User: How can a small helical binder hold a site where exposed hydrophobic side chains lie among charged residues and loops with free backbone groups? The target is a putative gamma-glutamylcyclotransferase from an Acidobacteriota bacterium.

Target: MHVFTYGTLMEPAVMEVVTGRRFVSRPAVLRGYARFRIRGAVYPGIIATPGAVTEGAVYRDVDAVSAARLDTFEGETYDRVGLGIEVDAGSSASPPVRAEVYVITPSQRSRLSSDAWDPEQFRRQHLGAYLQRCAG

Starting binder: QTESDRRYRELIRRKHKYDLARARRELRRLEAAGRGDSARGRRVRRSIARLERLIAASEIPNEPDINYDQPDGELAA

Advisor: It has to cover greasy surface while finding partners for the polar groups it buries. This binder brings two helices and a C-terminal tail. All structures here are computed, and every verdict on binding comes from assessing those models, with nothing measured.

User: What happens with Tyr8→Arg, Tyr18→Met and Arg22→Lys in the binder's first helix?

Advisor: Predicted affinity decreases sharply, and no reliable pose emerges. Tyr8 originally rests on target Arg69 and hydrogen-bonds to its backbone. Arginine there could bring repulsion, though the other replacements may contribute.

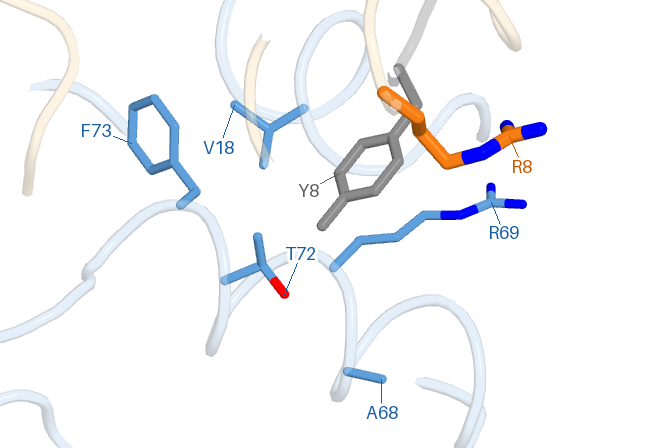
Tyr8→Arg near target Arg69 and Thr72, with the old side chain gray, the new one orange and target residues blue. Dashes in these pictures mark polar contacts in a single prediction; a bond that most other predictions lack is treated as absent in the text.

User: And Tyr8→Phe with Arg50→Glu in the second helix?

Advisor: This comes out ahead in the prediction and becomes the working design. Phe8 gives up the hydrogen bond but lies against both Arg69 and Thr72 of the target. Glu50 loses a salt bridge to target Glu76, so the ring's packing is the likelier benefit.

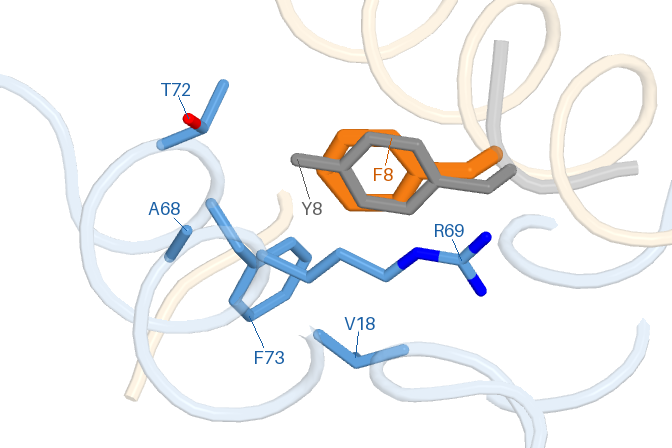
Tyr8→Phe beside target Arg69 and Thr72.

User: What about Ser4→Leu, Arg14→Met and Arg40→Gln?

Advisor: The variant is a poorer predicted binder. Leu4 cannot keep serine's hydrogen bond to target Arg69. Met14 touches target Arg133 but drops arginine's bonds to the backbone there and at Cys134. Those polar losses may explain it, since position 40 has no lasting contact either way.

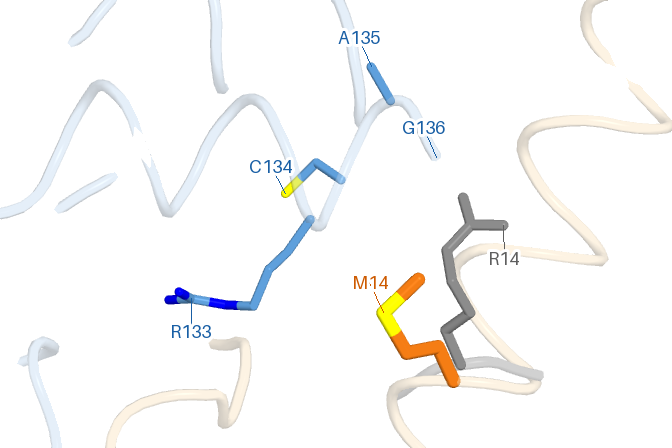
Arg14→Met near target Arg133 and Cys134.

User: Leu11→Ala and Tyr18→Asp?

Advisor: Binding is far less likely, by the model, which cannot place the binder confidently. Leu11 normally fills a hydrophobic patch of target Val17, Val18, Phe73 and Cys134, while Tyr18 leans on target Arg133. Smaller side chains presumably leave both surfaces uncovered.

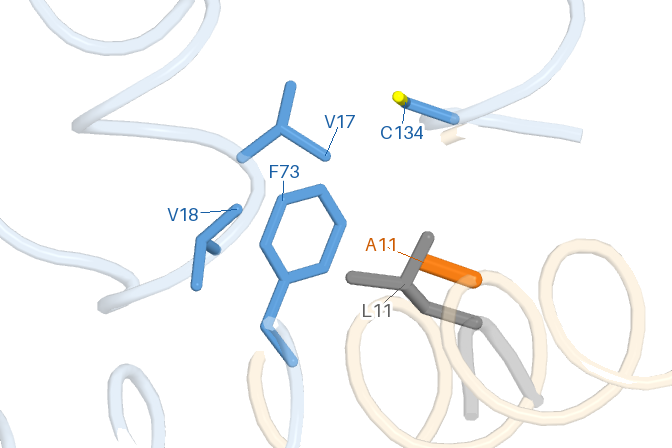
Leu11→Ala among target Val17, Val18, Phe73 and Cys134.

User: Suppose Lys15→Arg comes with Asp72→Ala, Gly73→Ala and Glu74→Gln in the tail.

Advisor: It falls far behind in the prediction, with no dependable pose. In the working design, Lys15 bonds to the backbone of target Phe73, binder residues 72 and 73 bond to target Arg133, and binder Glu74 pairs with target Arg111. No single replacement can be blamed.

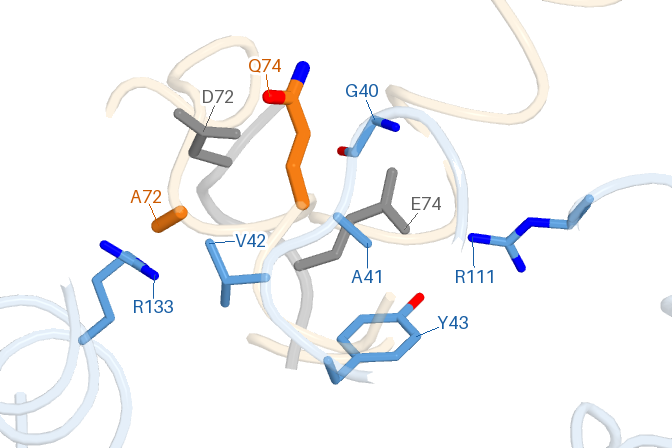
Glu74→Gln and Asp72→Ala, laid onto the earlier pose, near target Val42, Tyr43, Arg111 and Arg133.

User: How do Gly73→Phe and Ala76→Lys fare?

Advisor: Predicted affinity decreases. The new ring reaches target Val42 and His126, but the tail's bonds to target Arg133 go. Lys76 loses alanine's backbone bonds to target Thr8 and Tyr130, suggesting that the tail cannot seat this much bulk.

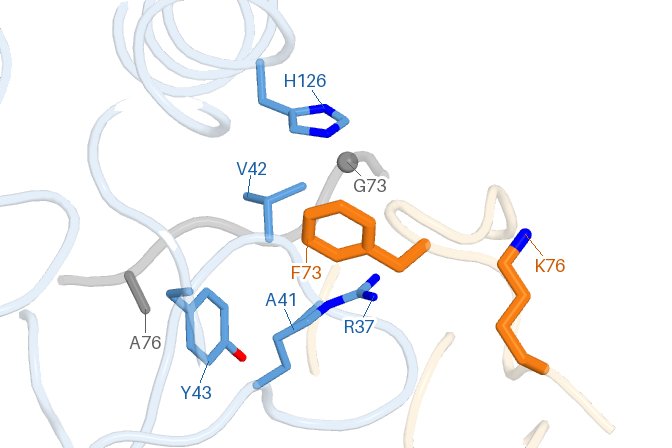
Ala76→Lys and Gly73→Phe, with the old binder overlaid, near target Val42, Tyr43 and His126.

User: Leu11→Ile, Lys15→Asn and Arg22→Phe?

Advisor: This variant is less likely to bind, by the model, and it docks differently. Ile11 and Asn15 meet target Ile47, away from the patch around target Phe73, and Phe22 loses the contact with target Arg111. Isoleucine's branching or asparagine's shorter reach may spoil the original fit.

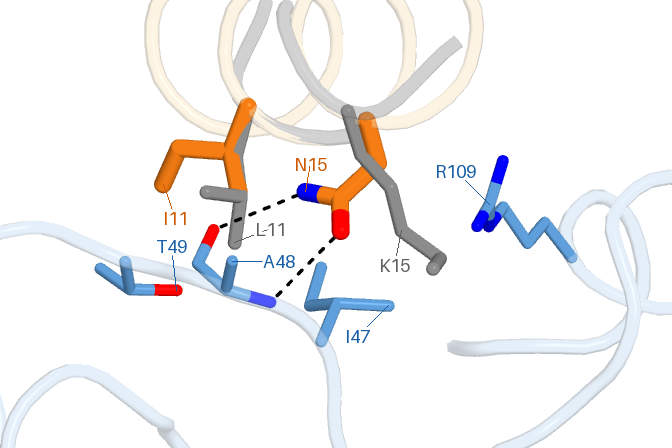
Leu11→Ile and Lys15→Asn, with the old binder overlaid, near target Ile47, Ala48 and Arg109.

User: What of Phe8→Tyr, Arg14→Thr and Asp72→Trp?

Advisor: They make a poorer predicted binder. Tyr8 regains its bond to target Arg69 but leaves Thr72, and Thr14 loses arginine's bonds to the target backbone. Trp72 adds a backbone bond to target Gly40, apparently too little compensation.

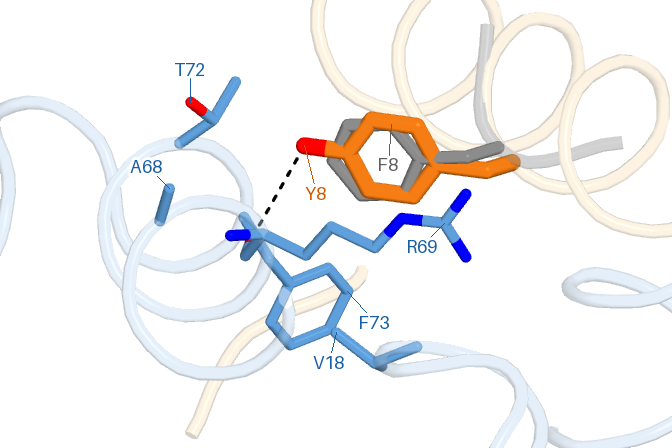
Phe8→Tyr beside target Arg69 and Thr72.

User: Gln1→Met, Gly73→Ala and Glu74→Gly?

Advisor: Predicted affinity increases, making this the working design. The contacts do not explain it: Met1 stays off the target, Ala73 only grazes target Arg133, and Gly74 gives up glutamate's bonds to target Tyr43 and Arg111. Glycine's flexibility might help the tail settle.

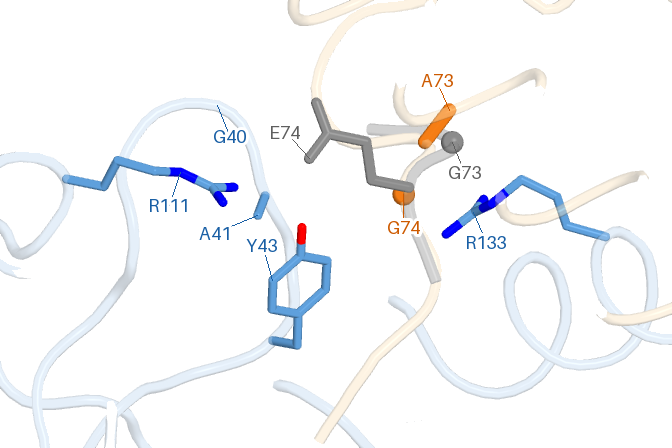
Glu74→Gly and Gly73→Ala near target Tyr43, Arg111 and Arg133.

User: Then Arg9→Lys, Glu10→Ile, His16→Arg and Glu50→Arg?

Advisor: The result is a better predicted binder, and all four replacements carry forward. Arg50 restores the salt bridge to target Glu76, a plausible gain, although binder Arg14 loses some contacts. Lys9 and Ile10 make no lasting contact, and Arg16 just brushes target Thr72.

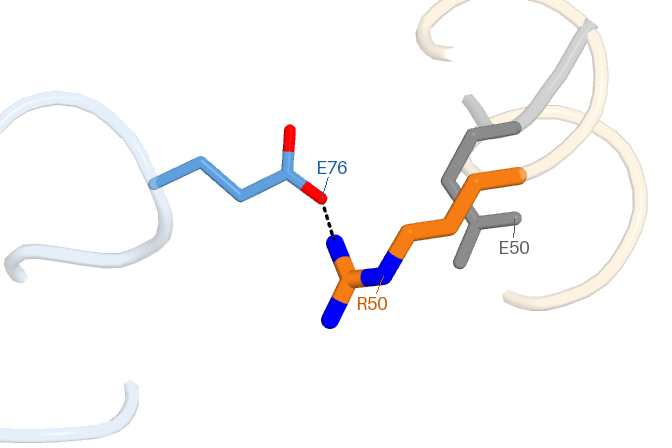
Glu50→Arg beside target Glu76.

User: Tyr18→Phe, Arg40→Glu, Glu59→Pro and Ala73→Gly?

Advisor: Predicted affinity is about level, so the working design stays. Phe18 still rests on target Arg133, suggesting the hydroxyl is dispensable, and glycine bonds to that arginine through its backbone as alanine now does. Glu40 drops a bond to target Ser110, while position 59 stays clear of the interface.

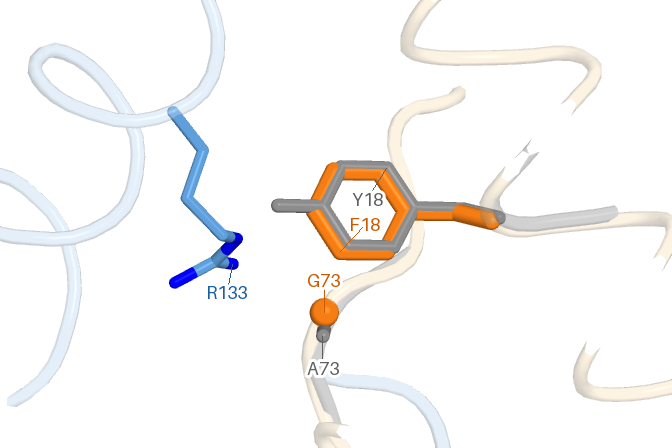
Tyr18→Phe and Ala73→Gly around target Arg133.

User: What do Leu11→Phe, Ala76→Ser and Ala77→Ser do?

Advisor: They come out behind in the prediction, though most contacts survive. Phe11 covers the same patch, both serines keep their backbone bonds, and Ser77 adds a side-chain bond to target Glu74. Binder Leu75 leaves target Phe73, perhaps crowded by the new ring, and burying hydroxyls may also cost something.

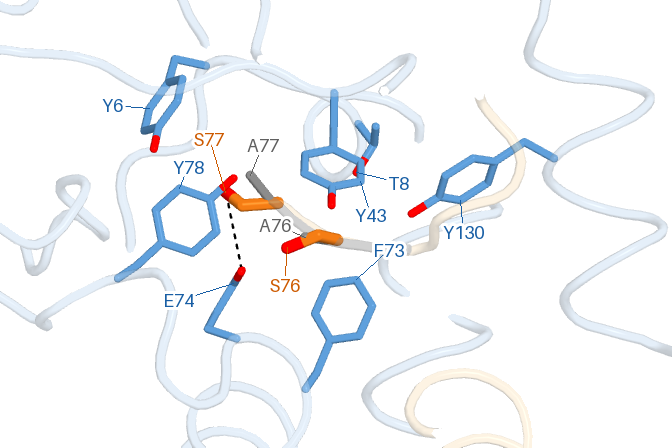
Ala77→Ser and Ala76→Ser near target Thr8, Glu74, Tyr78 and Tyr130.

User: Arg14→Met with Ala76→Pro?

Advisor: Predicted affinity decreases greatly. Met14 again loses the bond to target Arg133's backbone. Pro76 gains packing but forfeits the bonds to target Thr8 and Tyr130, probably because proline has no amide hydrogen and constrains the chain.

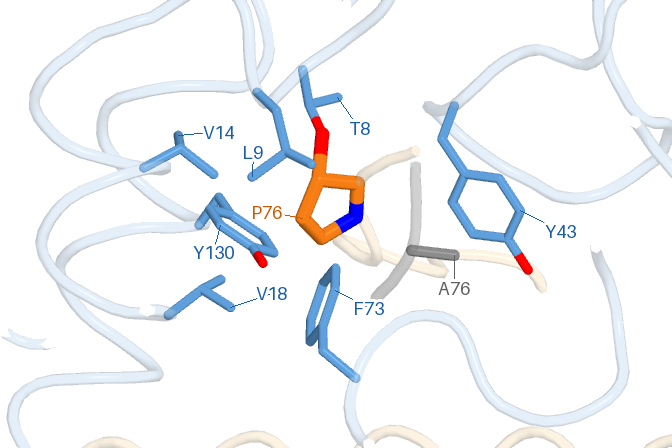
Ala76→Pro among target Thr8, Val14, Phe73 and Tyr130.

User: Arg40→Glu, Ala73→Pro and Ala77→Pro?

Advisor: By the model, binding is less likely, and the pose shifts. Glu40 gains a salt bridge to target Arg39, but Pro73 merely rests on target Arg133, and Pro77 abandons target Thr8, Glu74 and Tyr78. The lost backbone bonds seem to outweigh the new charge pair.

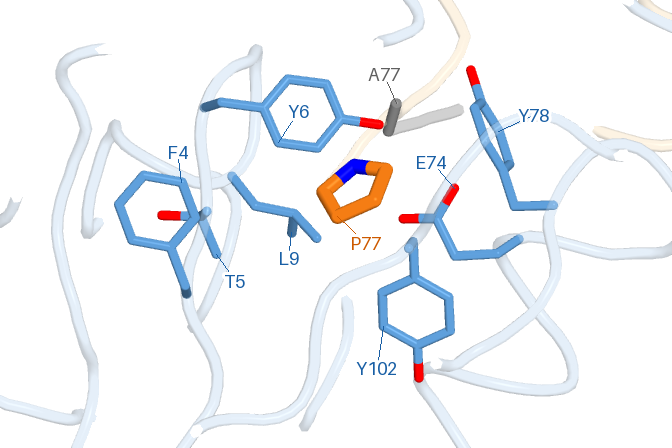
Ala77→Pro with target Tyr6, Glu74 and Tyr78.

User: Phe8→Leu, Tyr18→His and Ala77→His?

Advisor: This is a much poorer predicted binder, and its placement is uncertain. The replacements alter the rings lying on target Arg69 and Arg133 and enlarge the terminal residue beside target Thr8. Any of these could be responsible.

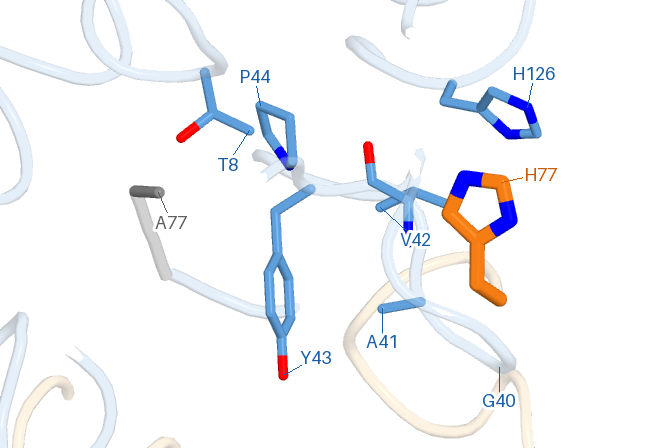
Ala77→His, laid onto the earlier pose, near target Thr8, Val42 and Tyr43.

User: Phe8→Ile and Ser47→Ala?

Advisor: The pair comes out far behind in the prediction, without a trustworthy pose. Ser47 hardly reaches target Glu76, so suspicion falls on Ile8, whose branched shape may not replace a flat ring against target Arg69 and Thr72.

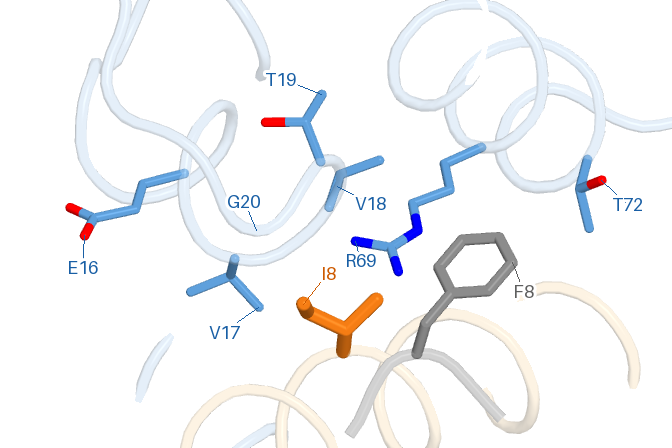
Phe8→Ile near target Val18, Arg69 and Thr72.

User: Tyr18→Val, Arg50→Leu, Leu75→Phe and Ala77→Phe?

Advisor: Predicted affinity decreases steeply, and the binder shifts. Val18 loses target Arg133, and Leu50 touches target Glu76 without a salt bridge. Phe75 largely vacates leucine's place against target Tyr130 and Cys134, and Phe77 moves in, leaving its bonds to target Thr8. The rings seem too large for the tail's original arrangement.

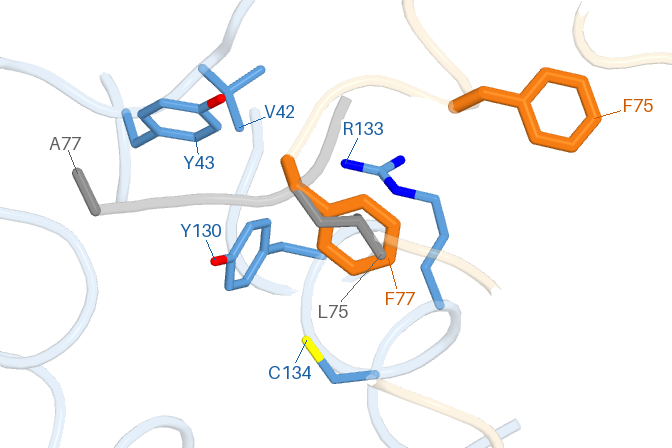
Ala77→Phe and Leu75→Phe, with the old binder overlaid, near target Tyr43, Tyr130, Arg133 and Cys134.

User: Phe8→Ile, Ile12→Met and Tyr18→His?

Advisor: Binding is much less likely, by the model, and no convincing pose appears. The working design's Ile12 sits on target Thr72 and Phe73. Its role is hard to judge, because the other two replacements already occur in variants with large predicted losses.

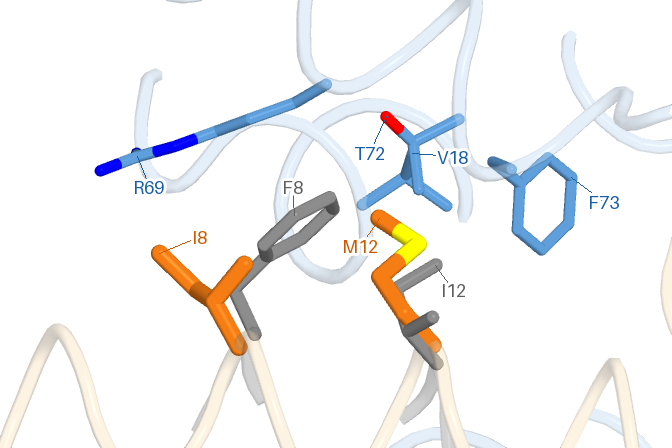
Ile12→Met and Phe8→Ile near target Arg69, Thr72 and Phe73.

User: Which design leads overall, and what does this target want?

Advisor: The working design from the tenth variant is a far better predicted binder than the start, with a confidently modelled interface. It carries Gln1→Met, Tyr8→Phe, Arg9→Lys, Glu10→Ile, His16→Arg, Gly73→Ala and Glu74→Gly, with Arg50 restored.

Final binder: MTESDRRFKILIRRKRKYDLARARRELRRLEAAGRGDSARGRRVRRSIARLERLIAASEIPNEPDINYDQPDAGLAA

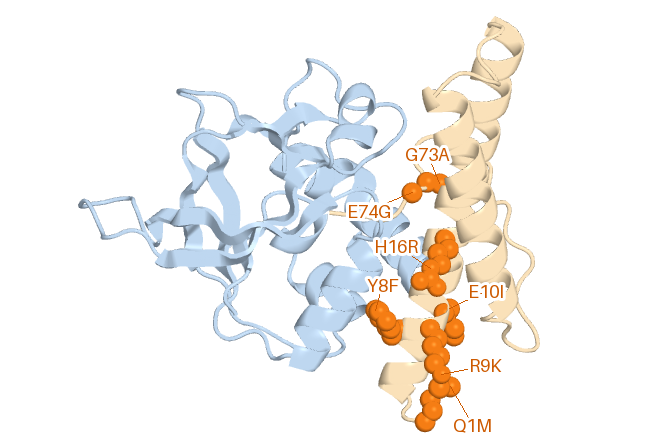
The final complex, with the target pale blue, the binder pale orange and side chains that differ from the start as orange spheres.

The predictions favor a first helix with Phe8 against target Arg69 and Thr72, Leu11 and Ile12 around target Phe73, and an aromatic residue at 18 on target Arg133. Long, basic Arg14 and Lys15 reach the target's backbone, and Arg50 in the second helix complements target Glu76.

In the tail, they favor small residues at 73 and 74, Leu75 against target Tyr130 and Cys134, and alanines at 76 and 77 whose backbone bonds to target Thr8. Replacements always come in groups, so each preference is an inference. The pattern argues against losing the ring at 8, shrinking or reshaping Leu11, and putting proline or bulky side chains at the tail's end.